An aspartate sat on one strand of the target, a head-to-tail connector complex protein, in a patch crowded with glutamates and tyrosines. The binder facing it was a 124-residue nanobody, numbered here sequentially along its chain. All the structures and binding effects below were computed, and only experiments could confirm them.

Target sequence: MSLDPMTSVVPFLRGQSDIPTGSVVGDMNDREVGDTTVYVYVEDGYRFLRDVGDRIYVSYEVYSLDRGEAVNLSLVVRKHLLEGFRDVSLGDLYFLDSHDEEYPNYEPDASSREHVYCGVVSLYCVEN

Starting nanobody: QVQLVESGGGLVQAGGSLRLSCAASGRTFSNRRMGWFRQAPGKEREFVAAISRLSGSTYYADSVKGRFTISRDNAKNTVYLQMNSLKPEDTAVYYCAAARRGSTGLTEENFAYWGQGTQVTVSS

That aspartate was Asp44. In the starting model, the binder's CDR2 loop hydrogen-bonded to it through Ser52 and Ser55, with Arg53 and Leu54 making contacts alongside. CDR3 reached the target through Arg101, Gly102 and Thr104. Each variant was built on the template, meaning the best design so far, and compared with it.

Honestly, the p.Leu54Phe mutant looked like a step backward in predicted binding. In CDR2, Leu54 had rested against the target's Glu43, Asp44, Tyr57 and Val120. Phenylalanine kept those neighbours and added a backbone hydrogen bond to Asp44, while the binder's Arg32 gained a salt bridge to target Glu107. However, Thr104 in CDR3 lost touch with target Tyr41. The flat ring may have fitted less comfortably than branched leucine, which stayed.

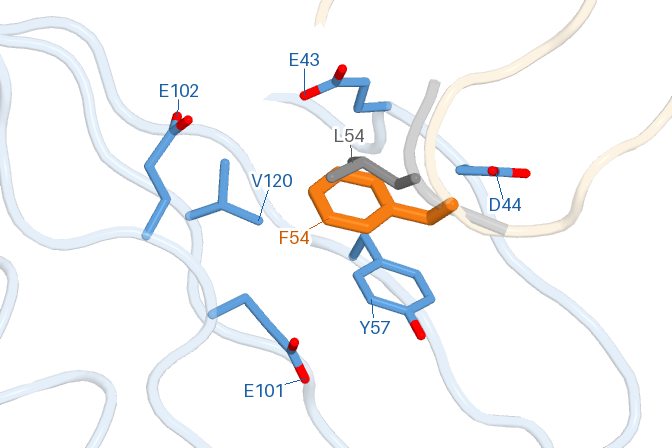
The p.Leu54Phe site, with the old side chain in gray, the new one in orange and target residues, including Glu43, Asp44, Tyr57 and Val120, in blue. These views use one predicted model apiece and draw its polar contacts as dashes; a bond that most other predictions lack is treated as absent in the text.

Predicted binding with p.Tyr59Arg held about level. This CDR2 tyrosine had only grazed the target's Asp44, and arginine found no lasting partner. A positive charge might seem suited to an acidic site, but this position was probably too peripheral to use it. The template was unchanged.

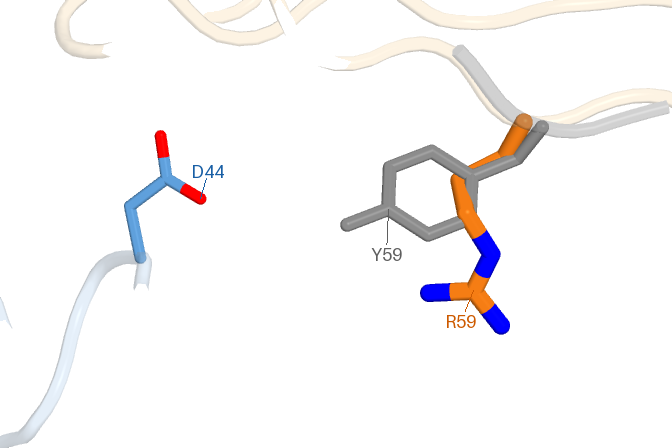
The p.Tyr59Arg mutation beside target Asp44.

As long as p.Gly102Tyr was included, the binder was expected to fall far short of the template. The backbone of Gly102, in CDR3, had hydrogen-bonded to the target's Tyr39, Tyr41 and Glu61. With tyrosine there, the binder could not be placed reliably. Glycine's lack of a side chain likely allowed that close approach, and it was retained.

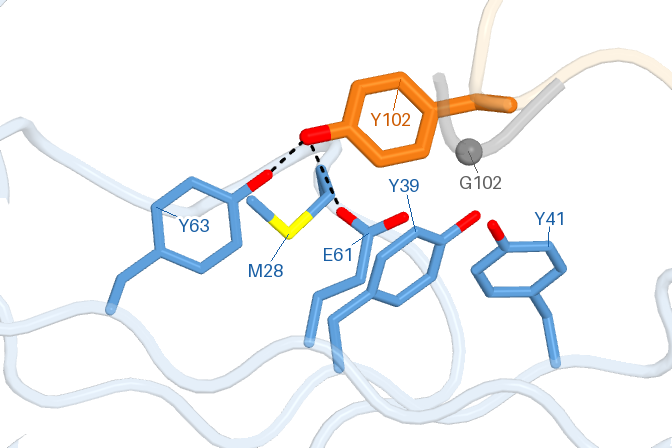
The p.Gly102Tyr mutation among target Tyr39, Tyr41, Glu61 and Tyr63.

Carrying p.Arg27Phe/p.Ser55Tyr, the binder was improved in predicted binding and became the new template. Position 27, in CDR1, had no steady hold on the target before or after. At position 55, tyrosine gave up serine's side-chain hydrogen bond to target Asp44 but kept the backbone bond and the contact with target Tyr46. Nearby, the binder's Ser57 gained a hydrogen bond to Asp44, and Arg53 settled against target Glu43. An aromatic ring plausibly suited this tyrosine-lined surface, though the two mutations arrived together and neither could take sole credit.

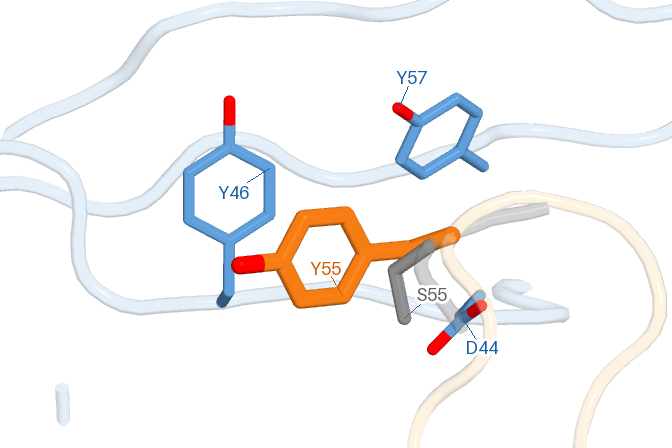
The p.Ser55Tyr mutation with target Asp44, Tyr46 and Tyr57.

The p.Ser52Ala mutation appeared beneficial to modelled binding and was carried forward too. Serine's hydrogen bond to target Asp44 gave way to simple contact from alanine's methyl group. Further along CDR2, Gly56 gained a backbone hydrogen bond to Asp44, and Ser57 gained a bond to the backbone of target Gly45, although Arg101 in CDR3 lost a salt bridge to target Asp109. Removing the hydroxyl may have let the loop settle more snugly around the aspartate.

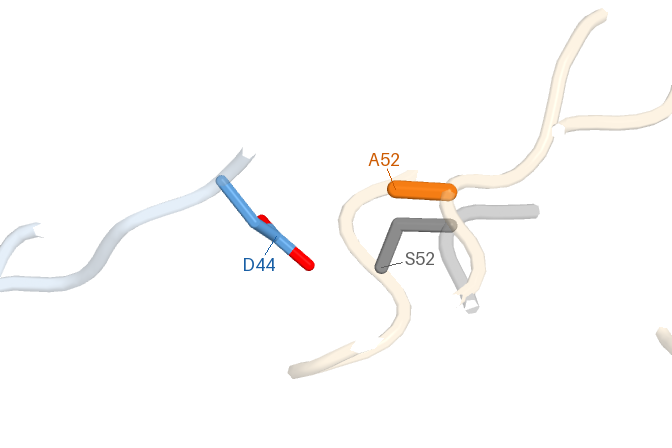
The p.Ser52Ala mutation next to target Asp44.

Looking at p.Gly56Tyr/p.Thr104Ile, the computed binding verdict was unfavorable. Position 56 in CDR2 still bonded to target Asp44 through its backbone, and position 104 in CDR3 still leaned on target Tyr41. The contacts therefore did not explain the decline, and either mutation could have caused it. Neither was kept.

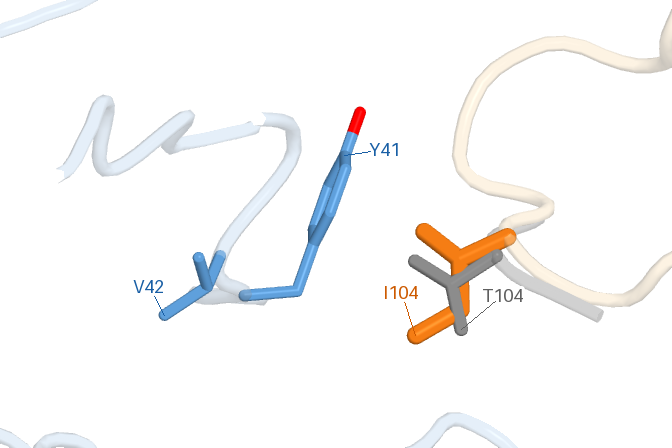
The p.Thr104Ile mutation near target Tyr41 and Val42.

Honestly, the p.Thr104Asp mutant looked like a big step backward in the predictions. Threonine had lain against the target's Tyr41, whereas aspartate left the complex without a dependable arrangement. A carboxylate probably made a poor partner for an aromatic ring on an already acidic surface. Thr104 remained.

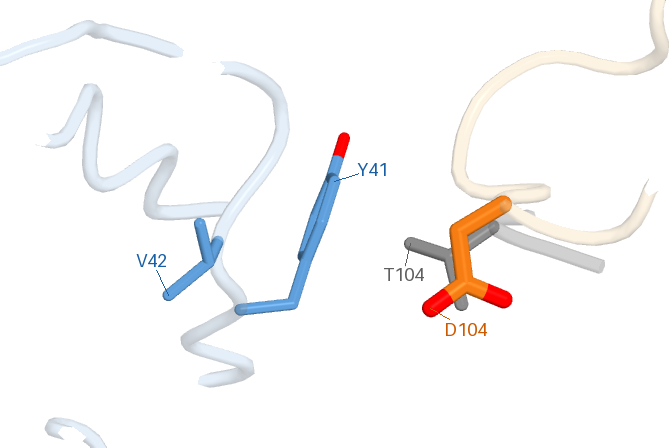
The p.Thr104Asp mutation near target Tyr41 and Val42.

Modelled binding with p.Arg53Lys worsened sharply. Arg53 in CDR2 had lain along the target's Glu43 and formed salt bridges with both Glu43 and Glu102. Lysine preserved the charge, yet no convincing binding mode emerged. Arginine's longer reach and broad guanidinium group may have been needed to span the glutamates, so the template kept it.

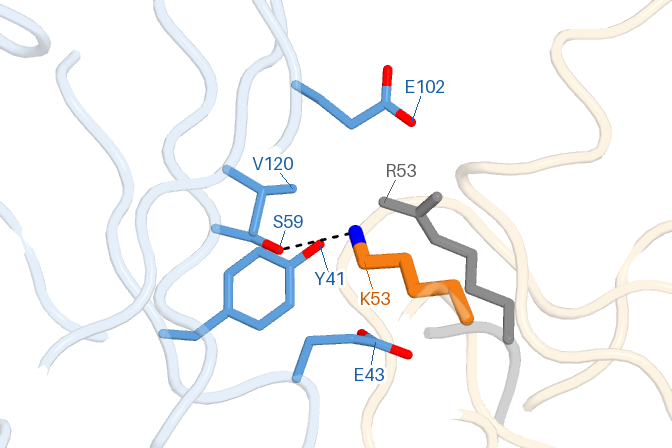
The p.Arg53Lys mutation with target Glu43 and Glu102.

As long as p.Tyr55Thr was included, the binder was predicted to trail the template badly. By this point Tyr55 touched the target's Asp44, Tyr46 and Tyr57, with a backbone hydrogen bond to Asp44. Threonine bonded to Asp44 through its side chain instead and no longer reached Tyr46. The binder's Leu54, Gly56 and Ser57 also lost contacts with Asp44, suggesting that the ring had helped seat the whole loop. Tyrosine stayed.

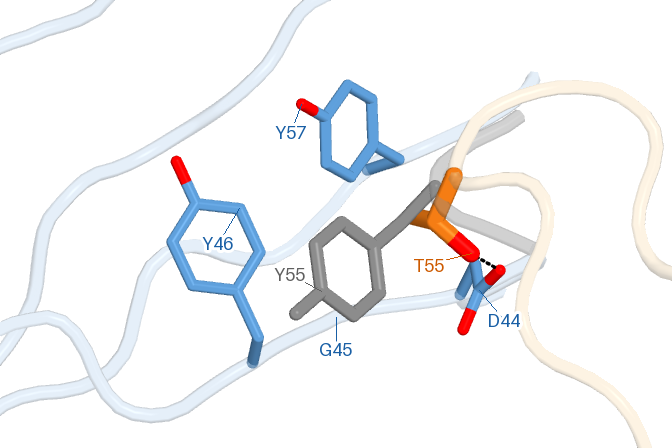
The p.Tyr55Thr mutation with target Asp44, Gly45, Tyr46 and Tyr57.

Carrying p.Leu54His, the binder was severely impaired in predicted binding. Leucine's contacts with target Glu43, Asp44, Tyr57 and Val120 gave way to an uncertain placement of the whole binder. Like phenylalanine, histidine brought a flat ring, and its polarity may have made it even less welcome beside Val120. Leu54 was retained.

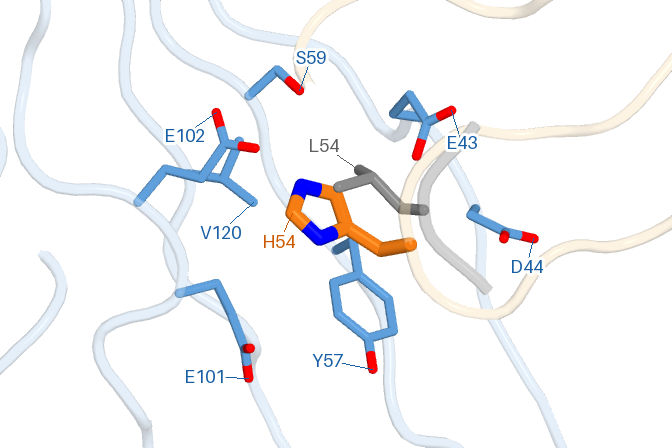
The p.Leu54His mutation among target Glu43, Asp44, Tyr57 and Val120.

The p.Tyr55Asn mutation appeared strongly detrimental to computed binding. Of tyrosine's partners on the target, asparagine kept only Tyr57. The binder's Gly56 and Ser57 lost their hydrogen bonds to Asp44, and Ser57 also let go of target Gly45. As with threonine, a small polar side chain seemed unable to support the loop, and the variant was set aside.

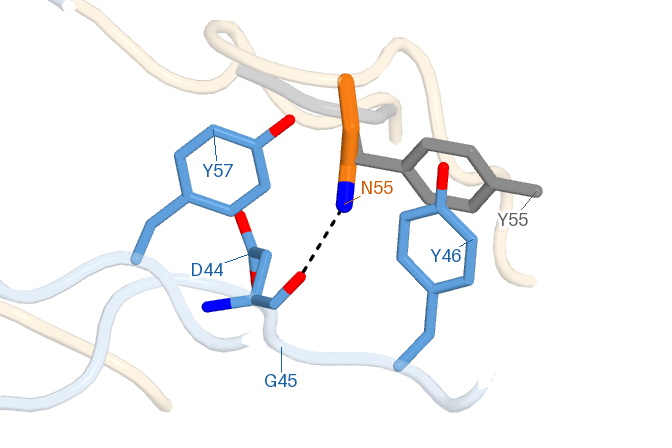
The p.Tyr55Asn mutation with target Asp44, Gly45, Tyr46 and Tyr57.

Looking at p.Gly102Asp, the predicted binding verdict was heavily unfavorable. In the template, the Gly102 backbone bonded to target Tyr39 and Glu61, but the variant had no trustworthy fit. Aspartate put a side chain where there was probably little room, along with a negative charge near Glu61. Glycine stayed.

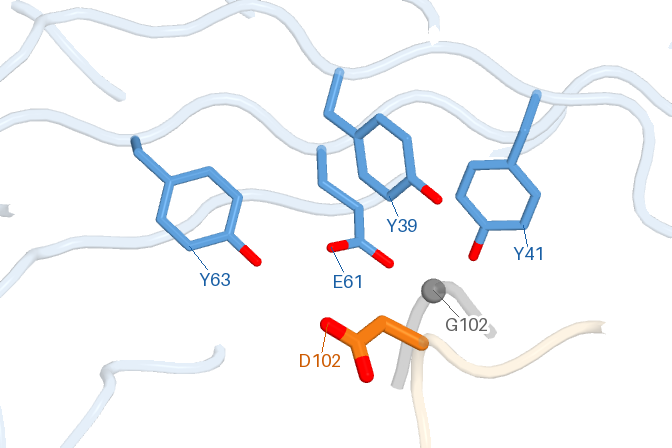
The p.Gly102Asp mutation among target Tyr39, Tyr41, Glu61 and Tyr63.

Honestly, the p.Arg53Leu/p.Ser57Leu mutant looked like a major setback for modelled binding, and it was dropped. Leucine side chains could replace neither Arg53's salt bridges to target Glu43 and Glu102 nor Ser57's hydrogen bonds to target Asp44 and Gly45. The binder's position became unclear. The result was consistent with the earlier sensitivity at position 53, but the cost of changing Ser57 could not be separated out.

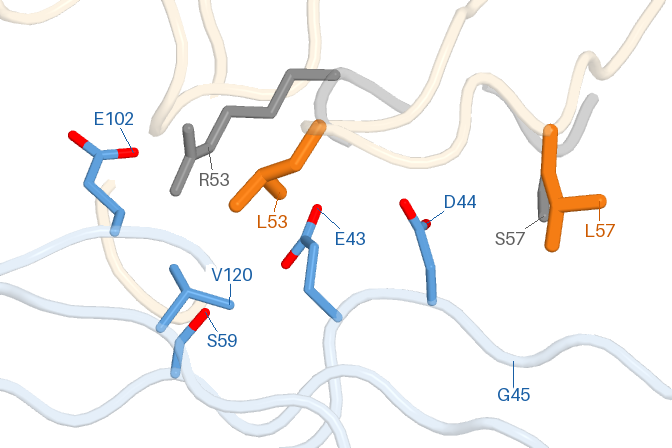
The p.Arg53Leu/p.Ser57Leu mutations with target Glu43, Asp44, Gly45 and Glu102.

Computed binding with p.Thr104Tyr worsened greatly. The new CDR3 tyrosine touched target Tyr41 just as threonine had, so the contacts offered no clear explanation. Together with the aspartate result, this suggested a preference for something compact and uncharged. The template kept Thr104.

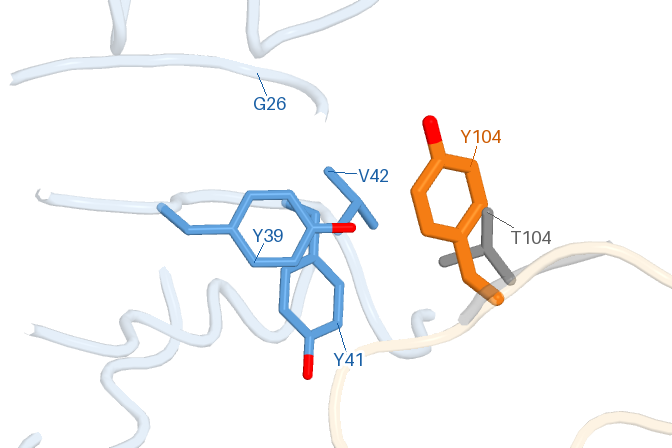
The p.Thr104Tyr mutation near target Tyr39, Tyr41 and Val42.

As long as p.Leu54Trp/p.Gly102Leu was included, the binder was expected to lag far behind the template. The pair added bulk both where Leu54 nestled by target Tyr57 and Val120 and where Gly102 approached target Tyr39 and Glu61. No reliable complex emerged. Both positions had already resisted other substitutions, so either or both may have been responsible, and neither mutation was adopted.

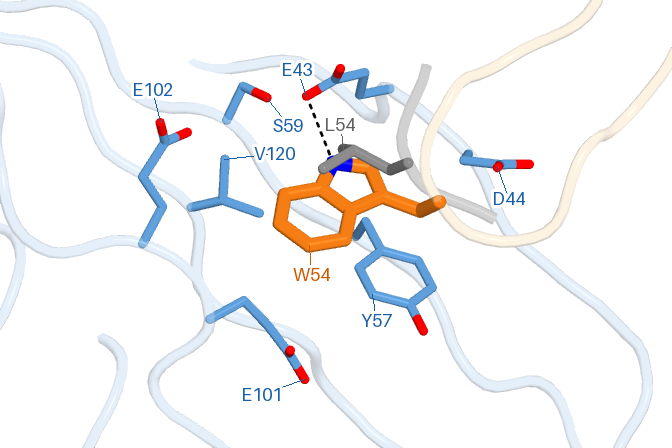
The p.Leu54Trp mutation among target Glu43, Asp44, Tyr57 and Val120.

Carrying p.Arg101Met, the binder was much weaker in predicted binding. This CDR3 arginine had rested on the target's Glu61 and held Glu107 through both a salt bridge and a hydrogen bond to its backbone. With methionine, which is long but uncharged, the model found no settled placement. The charged, hydrogen-bonding tip probably mattered, and Arg101 stayed.

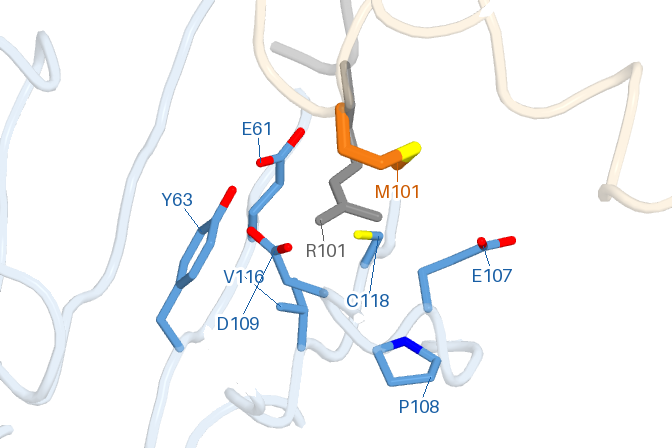
The p.Arg101Met mutation with target Glu61, Glu107 and Asp109.

The p.Tyr55Gln mutation appeared highly detrimental to modelled binding and was not kept. Glutamine preserved the backbone bond to target Asp44 and the contacts with Asp44, Tyr46 and Tyr57, even adding a hydrogen bond to Tyr57. Those contacts did not account for the loss. Across the replacements for Tyr55, the common thread was the missing ring, whose broad, rigid face may have mattered more than simply reaching the same neighbours.

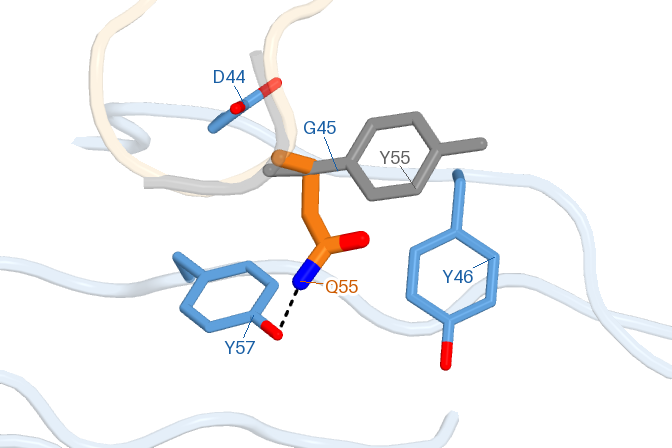
The p.Tyr55Gln mutation with target Asp44, Gly45, Tyr46 and Tyr57.

The best design overall carried p.Arg27Phe/p.Ser52Ala/p.Ser55Tyr. It was predicted to bind far better than the starting nanobody, although its modelled interface was only moderately certain.

Final nanobody: QVQLVESGGGLVQAGGSLRLSCAASGFTFSNRRMGWFRQAPGKEREFVAAIARLYGSTYYADSVKGRFTISRDNAKNTVYLQMNSLKPEDTAVYYCAAARRGSTGLTEENFAYWGQGTQVTVSS

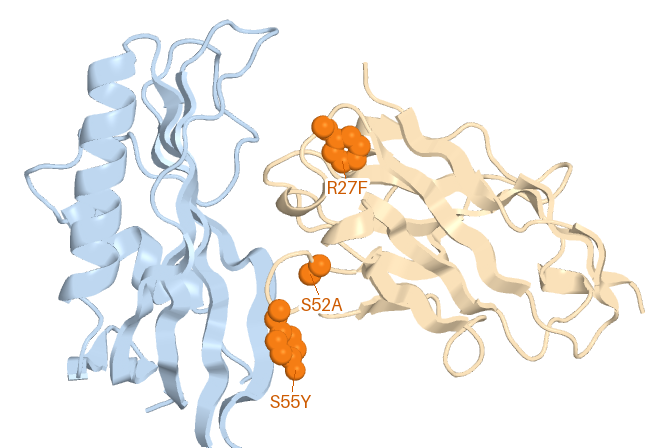
The whole final complex, with the target in pale blue, the binder in pale orange and the side chains that differ from the start as orange spheres.

For this target, the predictions favored a CDR2 loop fitted closely around Asp44. On the binder, that meant a small alanine at 52, an arginine at 53 to bridge the target's Glu43 and Glu102, a branched, nonpolar leucine at 54, and an aromatic tyrosine at 55 against the target's Tyr46 and Tyr57. Gly56 and Ser57 completed the hydrogen bonding, though neither was changed alone. In CDR3, they favored arginine at 101 for the target's Glu107, glycine at 102 so the backbone could reach Tyr39 and Glu61, and a compact, neutral threonine at 104 against Tyr41.

The changes to avoid, by the same predictions, were replacing Arg53 or Arg101, putting a ring at 54, trading Tyr55 for a nonaromatic polar residue, adding a side chain at 102, and placing an acid or a large ring at 104.